# Mutating an antibody Fv against a bacterial VOC family protein

The target was a bacterial VOC family protein: MHRSRLAAVVIDCQTSDVDAAAGFWSRALGWRVDPHDDPDGSRYRRLDTPASQPDVLVQAVEHPSRVHVDIETDDVEAEVRRLEALGARRVAQVKTWWVMEAPTGQRFCVVKPQRDDFADGANVWE

The starting Fv, numbered sequentially along each chain, was: VH: EVQLVESGGGLVQPGGSLRLSCAASGFTFSSHLMNWVRQAPGKGLEWVGQIEKVLDTVTTHYAESVKGRFTISRDDSKNSLYLQMNSLKTEDTAVYYCARENRKHTGLDYWGQGTTVTVSS VL: DIVMTQTPLSLSVTPGQPASISCKSSQSLFPDEDLQLLNWVLQKPGQSPQRLIYEVLWRHSGVPDRFSGSGSGTDFTLKISRVEAEDVGVYYCMQDDSPLTFGQGTKLEIK

Predicted complex (target, then binder):
């Protein structure tokens, strides 16, 4: 038995100017850039989303722009096995998380809990 | 502003013990993986170990050179990281830094000013 | 453990001239196209280490744009397009795929 849920939508922007990218998405979505998230702030920005919504991250990348999701879980190995049974495959383990690929080719991350309300908001799996 | 301040260094004899502390401020300490890194006089940087707490689970990892002798702990209610050093050797003489790991991208993004440990007869 | 090998170990540069530092890892640090686990750290004289570049390419906040990183897989390079007096110090490459390991350091001095 373990828990998981959608933690974040990550907007991967092919840019050298993450502030400009975050500014656009901030205005488009109506959420301010969170000034308290990461003081070094050079690669990514978090939008200040309501508690009822996942985190939204804007990240500078070198590859063509895309969107990916992060799934948070209290048991990364159990969640990876569950997702494999659904047809996903492992791509790489990085520190404490896995990069995976959906059957349709989308890359996503399986990470440890990122949000304070994880225990209250996560799905429970056998 | 992220700040990390180490303390507890000093002179100790071989075989002795010493406990280092690192006081953190300016960020949510409980959400970060924390590291100890040391630098012997005139030498390069050497990772000592790390500690992570996820929910109620604490995970530590140590360099082979200190495994079994050093213990890393944290008290998230006090925003503090600790290094208990036992069975100290002269080769443990170094400046000890605490360093924060970013959970969203890689790297030790902030370092303290260091505290000096001298192990000498 | 992943061994990080820096060359050169010492570098003496005339102000205004470029500098280049090489770092090789014993294993690939490129687990995914979004993630490259190589970082550069600078320790100025009498100071604690500070992050310079993370994930091969990205400057830490406040780092001047004369610093740039490149590379992939096992071969990485830090370049300084024009060395200034404030750039003096020891440069370390570091990988953070547990356990963390550092290169030997490259001491940069001004001629």
């Amino acid at each position: 038995m373990h828990r998981s849920r959608l933690a974040a939508v990550v907007i991967d922007c092919q840019t050298s100017d993450v502030d400009a990218a975050a500014g656009f998405w901030s205005r488009a979505l109506g959420w301010r850039v969170d000034p308290h998230d990461d003081p070094d702030g050079s690669r990514y920005r978090r939008l200040d989303t309501p508690a009822s919504q996942p985190d939204v991250l804007v990240q500078a990348v070198e590859h063509p722009s895309r969107v990916h999701v992060d799934i948070e879980t209290d048991d990364v190995e159990a969640e990876v096995r569950r997702l494999e049974a659904l047809g996903a495959r492992r791509v790489a383990q990085v520190k404490t998380w896995w990069v995976m690929e959906a059957p349709t080719g989308q890359r996503f991350c399986v990470v440890k809990p990122q949000r304070d309300d994880f225990a209250d908001g996560a799905n429970v799996w056998e | 502003e992220v700040q990390l301040v180490e303390s507890g260094g000093g002179l100790v004899q071989p075989g002795g013990s010493l406990r280092l502390s690192c006081a953190a401020s300016g960020f949510t300490f409980s959400s970060h993986l924390m590291n100890w890194v040391r630098q012997a006089p005139g030498k390069g940087l050497e990772w000592v170990g790390q500690i992570e707490k996820v929910l109620d689970t604490v995970t530590t990892h140590y360099a082979e050179s200190v495994k079994g002798r050093f213990t890393i702990s944290r008290d998230d209610s006090k925003n503090s990281l600790y290094l208990q050093m036992n069975s100290l050797k002269t080769e443990d003489t170094a400046v000890y830094y605490c360093a924060r790991e970013n959970r969203k991208h890689t790297g030790l993004d902030y370092w303290g000013q260091g505290t000096t440990v001298t192990v000498s007869s | 453990d992943i061994v990080m090998t820096q060359t050169p170990l010492s570098l003496s540069v005339t102000p205004g001239q470029p500098a280049s530092i090489s770092c090789k890892s014993s294993q690939s640090l490129f687990p995914d196209e979004d993630l490259q686990l190589l970082n550069w750290v600078l320790q100025k004289p009498g100071q604690s280490p500070q992050r310079l570049i993370y994930e091969v390419l990205w400057r830490h906040s406040g780092v001047p744009d004369r610093f740039s990183g490149s590379g992939s897989g096992t071969d990485f390079t830090l370049k300084i397009s024009r060395v200034e007096a404030e750039d003096v110090g020891v440069y370390y490459c570091m990988q953070d795929d547990s356990p963390l390991t550092f290169g030997q350091g490259t001491k940069l001095e001004i001629k």

Every structure and outcome described here was predicted by computation, and none was measured.

## CDR-L2, CDR-H3 and CDR-L1

Predicted binding with VL E55S held at about the starting level, and the mutation was not kept. The glutamate had formed a salt bridge with target R43, which the shorter serine hardly reached. That charge pair seemed dispensable.

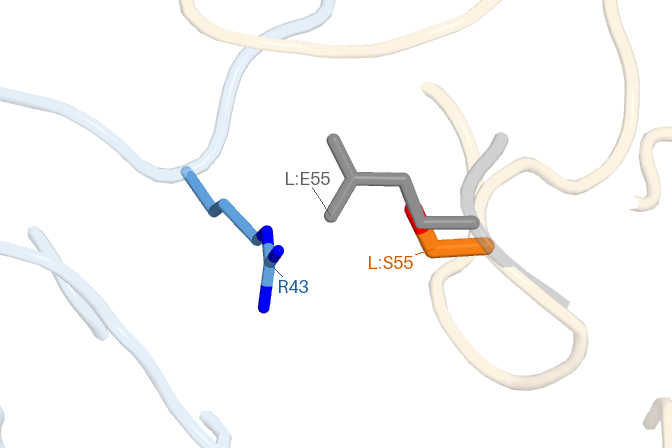
VL E55S beside target R43, with the old side chain gray, the new one orange and the target blue. Here and below, any dashes link polar atoms that lie close in one sampled model; the text counts only contacts that most of the models share.

VH K104L+D109N appeared beneficial to predicted binding and became the best design so far. The lysine had paired with target D37 and rested against Y44, but also lay near the positive R46. Leucine instead settled against target V111 and Q114. Meanwhile, asparagine at VH 109 removed a negative charge near target D38 and only grazed D40. Added nonpolar contact and less repulsion could both have helped, but neither mutation was tested alone.

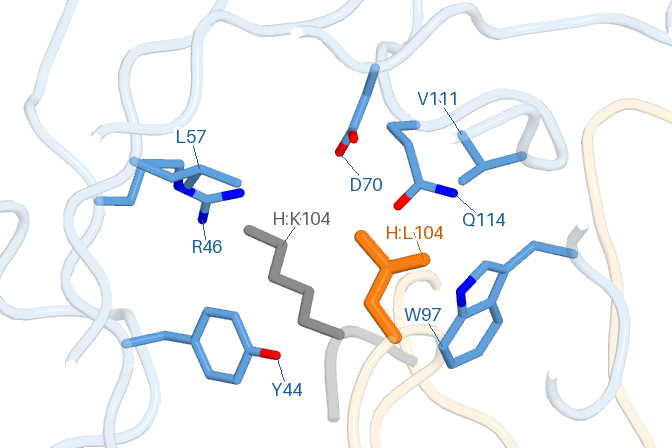
VH K104L among target Y44, R46, W97, V111 and Q114.

VH R103H + VL D32P was predicted to make the binder less potent than the best design so far, and was dropped. Histidine gained a hydrogen bond to target Q114, while proline exchanged the aspartate's contact with target V99 for one with A92. Nearby, VH H105 lost its backbone hydrogen bond to target K95, and VL L35 left target W97. These losses may have outweighed the new contacts, though the responsible mutation could not be identified.

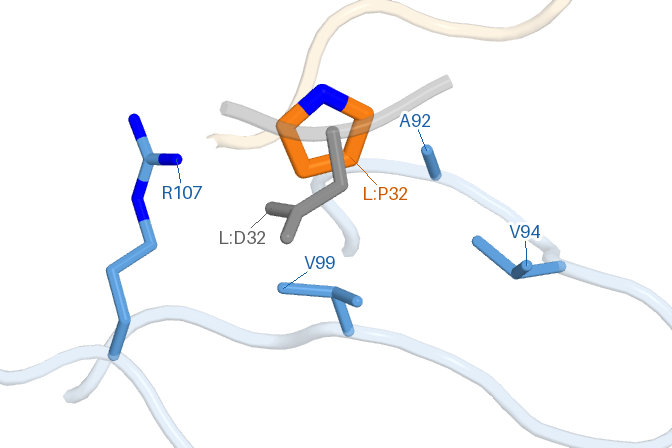
VL D32P with target A92, V94, V99 and R107.

## CDR-H3 and the target loops

Modelled binding improved with VH N102R, which was carried forward. The asparagine had only brushed target K95. Arginine lay against target D38 and formed salt bridges with both D37 and D38, suggesting that a long, positive side chain suited this acidic loop. VL E33 also gained a salt bridge to target R107.

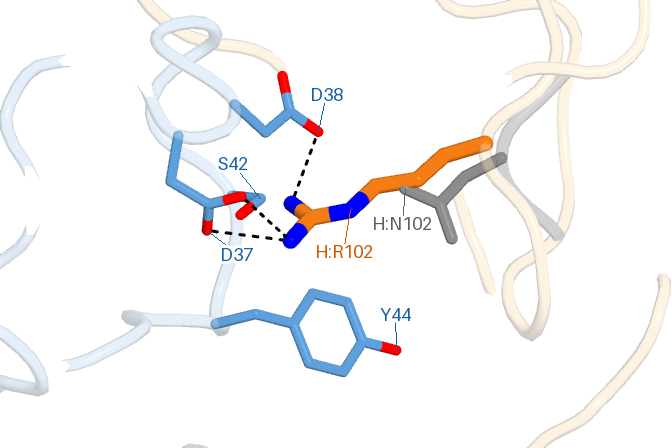
VH N102R with target D37, D38, S42 and Y44.

VH E101R+H105G appeared detrimental to computed binding and was discarded. At VH 101, a salt bridge with target K95 gave way to two neighboring positive charges. At VH 105, glycine lost the histidine's contact with target Y44 and its backbone hydrogen bond to K95. Repulsion and a looser loop were both plausible causes, which this variant could not separate.

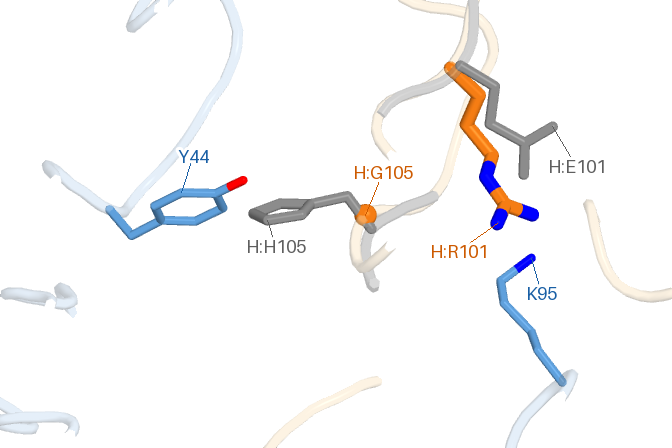
VH E101R+H105G with target Y44 and K95.

VH Y110F was expected to leave the binder about as potent as the best design so far, so tyrosine stayed. It had only skimmed target D40, and phenylalanine made no lasting contact. The hydroxyl apparently contributed little at this stage.

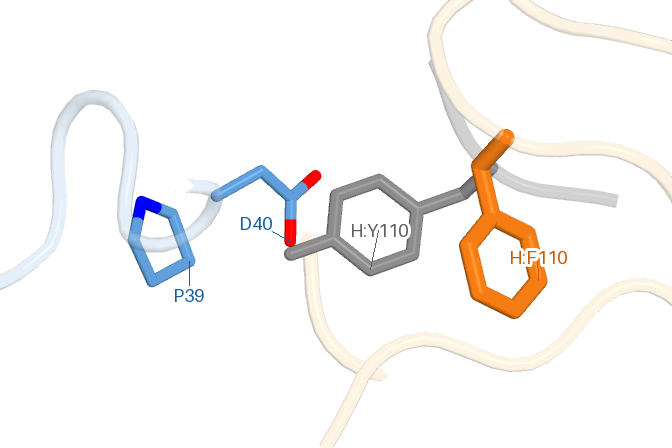
VH Y110F near target P39 and D40.

Predicted binding worsened sharply with VH R102S, and arginine was retained. Serine lost both salt bridges to target D37 and D38 and found no replacement. VH L104 also came away from target W97, V111 and Q114, so the damage seemed to spread along CDR-H3.

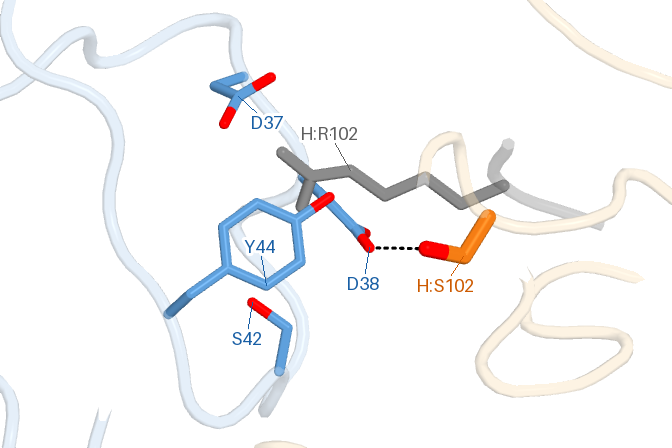
VH R102S with target D37, D38, S42 and Y44.

## CDR-L1, CDR-H3 and the VL framework

VL D34K appeared harmful to modelled binding and was rejected. The aspartate had formed a salt bridge with target R66 and a hydrogen bond with H63, although it sat near the negative D12. Lysine preserved the backbone hydrogen bond to target R43 and added a hydrogen bond to H68, but gave up R66 and H63. Those partners probably mattered more than relieving one unfavorable charge pair.

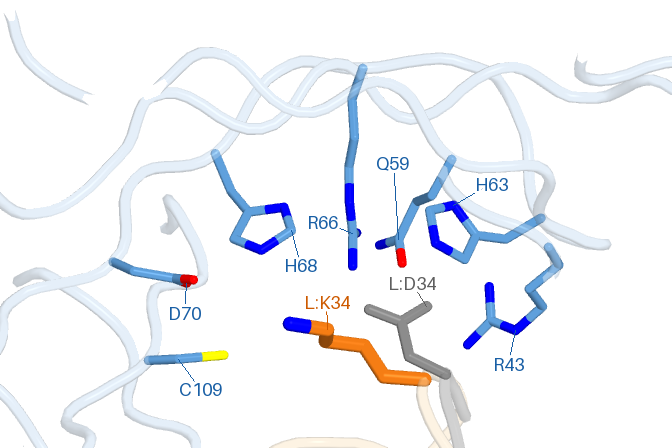
VL D34K among target R43, H63, R66, H68 and D70.

VH H105N left predicted potency about level with the best design so far and was not adopted. Asparagine lost the contact with target Y44 but maintained the backbone hydrogen bond to K95, suggesting that the histidine ring was not essential.

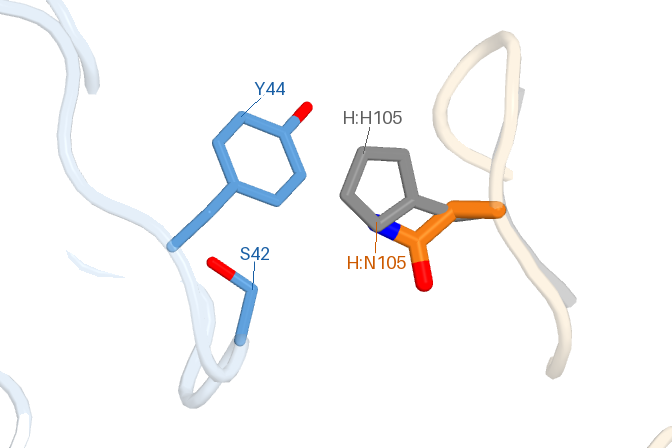
VH H105N near target S42 and Y44.

Computed binding also held with VH H105L, and histidine again remained. Leucine preserved both the contact with target Y44 and the backbone bond to K95. Since polar and nonpolar replacements fared alike, the backbone may have mattered more here than the side chain.

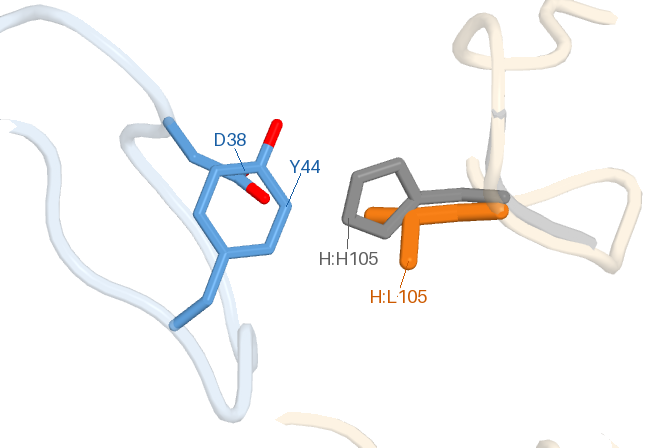
VH H105L near target D38 and Y44.

VH R102F appeared detrimental to predicted binding and was set aside. The uncharged ring could not form arginine's salt bridges and merely grazed target D37 and S42. Among other shifts, the bonds from VH H105 to target K95 and from VL E33 to target R107 disappeared. With asparagine, serine and phenylalanine all trailing arginine, this position seemed to need positive charge as well as reach.

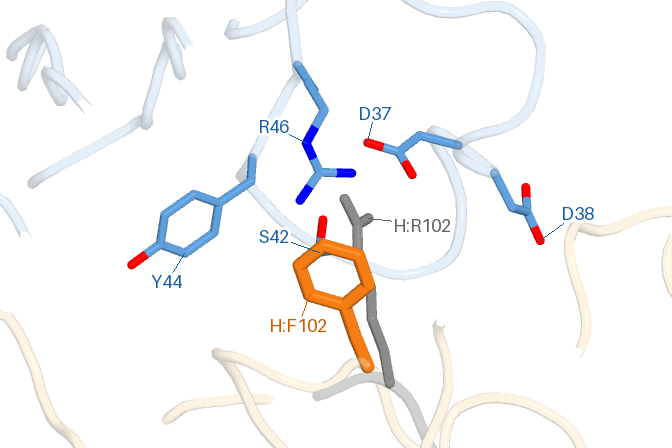
VH R102F with target D37, D38, S42, Y44 and R46.

VL D32T+Y54F was modelled as roughly matching the best design so far in potency, and was not kept. Threonine loosened the contact with target V99. Phenylalanine still lay against target S42 but, lacking a hydroxyl, lost the hydrogen bond to the R43 backbone. Elsewhere, VL E33 lost its salt bridge to target R107, while VL D34 no longer sat close to target D12. The losses may have been minor or offset by reduced repulsion.

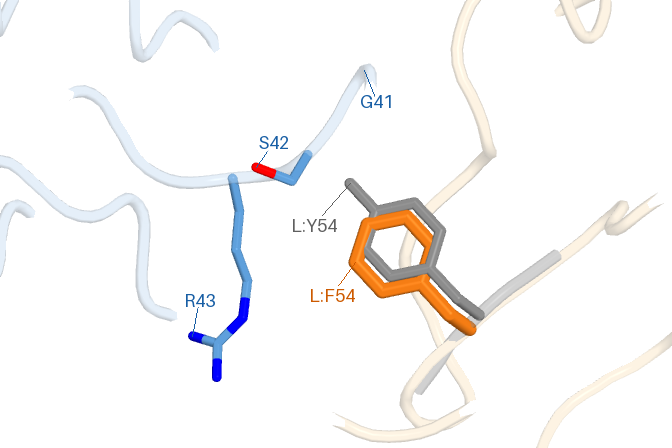
VL Y54F beside target G41, S42 and R43.

## CDR-L2 and the VH loops

Predicted binding held with VL S61H, so serine stayed. Both residues leaned against target D40, but histidine lacked serine's backbone-to-backbone hydrogen bond with it. Losing that bond carried no evident net cost.

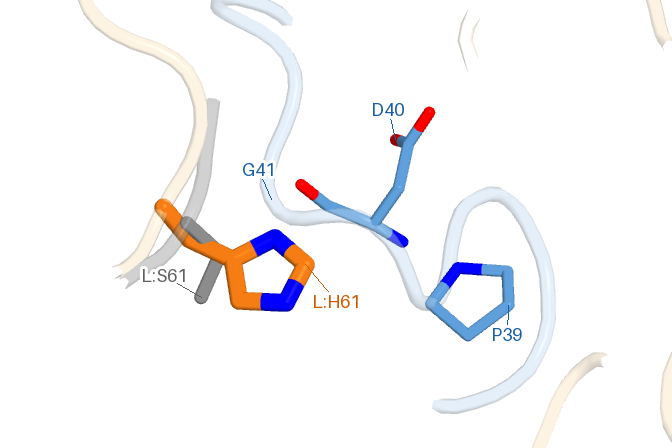
VL S61H beside target P39, D40 and G41.

VH T106S appeared beneficial to computed binding and joined the best design so far. The mutation removed a methyl group from CDR-H3, and both residues made only glancing contact with target K95. The contacts did not explain the gain.

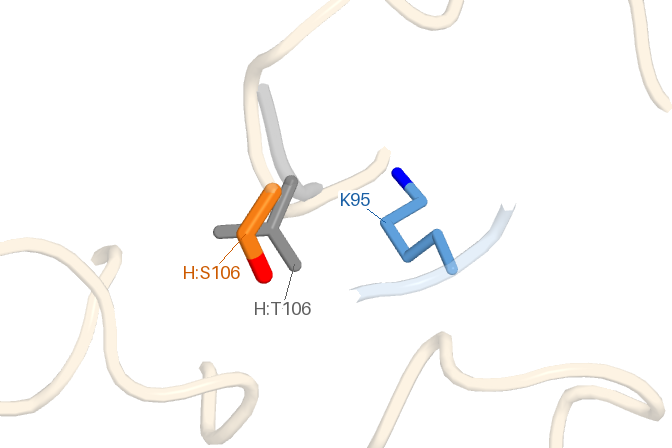
VH T106S near target K95.

VL L57K was predicted to render the binder more potent than the best design so far, and was carried forward. Leucine had rested against target E62 without complementing its charge. Lysine maintained that contact and added a salt bridge, the likely source of the gain, although VL D34 lost some contact with target H63.

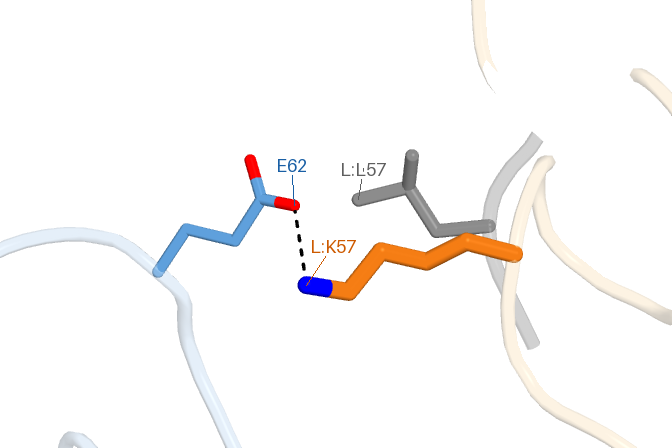
VL L57K beside target E62.

Modelled binding held with VH D56Q, which was not adopted. Neither residue at this CDR-H2 position made sustained contact with the target. VL D32 gained a salt bridge to target R107, without evident benefit.

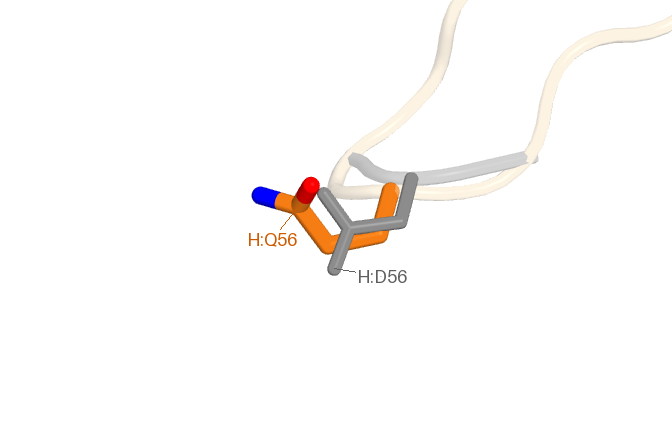
VH D56Q, with no target residue close enough to be drawn.

## The whole interface

The best design overall carried VH N102R+K104L+T106S+D109N and VL L57K: VH: EVQLVESGGGLVQPGGSLRLSCAASGFTFSSHLMNWVRQAPGKGLEWVGQIEKVLDTVTTHYAESVKGRFTISRDDSKNSLYLQMNSLKTEDTAVYYCARERRLHSGLNYWGQGTTVTVSS VL: DIVMTQTPLSLSVTPGQPASISCKSSQSLFPDEDLQLLNWVLQKPGQSPQRLIYEVKWRHSGVPDRFSGSGSGTDFTLKISRVEAEDVGVYYCMQDDSPLTFGQGTKLEIK

It was predicted to bind far better than the starting design, and its interface was modelled with confidence.

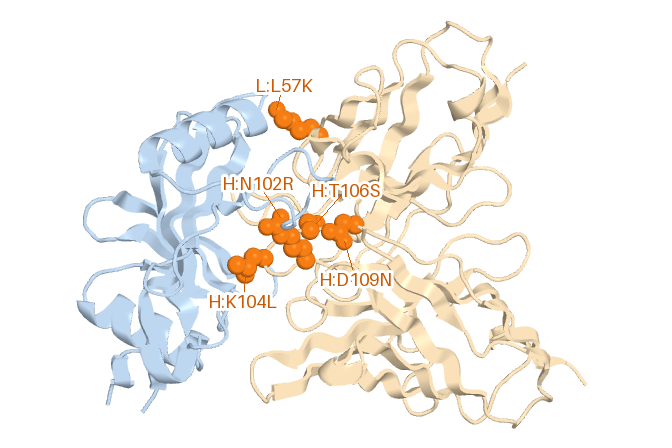
The final complex, with the target pale blue, the binder pale orange and the mutated side chains as orange spheres.

The predictions favored matching charge patch by patch. Acidic target loops suited long, positive side chains: arginine at VH 102, which kept its salt bridge to target D37 in the final model, and lysine at VL 57 facing target E62. Basic sites suited acids: aspartate at VL 34 for target R66 and, less certainly, glutamate at VH 101 for target K95.

Within CDR-H3, the models also favored serine at VH 106 and the combination of a neutral VH N109 with a nonpolar VH L104 against target W97 and V111. VH 105 accepted different side chains when its backbone bond to target K95 survived. VH 56, VH 110, VL 55 and VL 61 each tolerated the one replacement tried.

The predictions argued most strongly against replacing VH R102, especially with serine. They also disfavored reversing the charge of VL D34, and the pairs VH E101R+H105G and VH R103H + VL D32P, both of which cost VH 105 its backbone bond to target K95.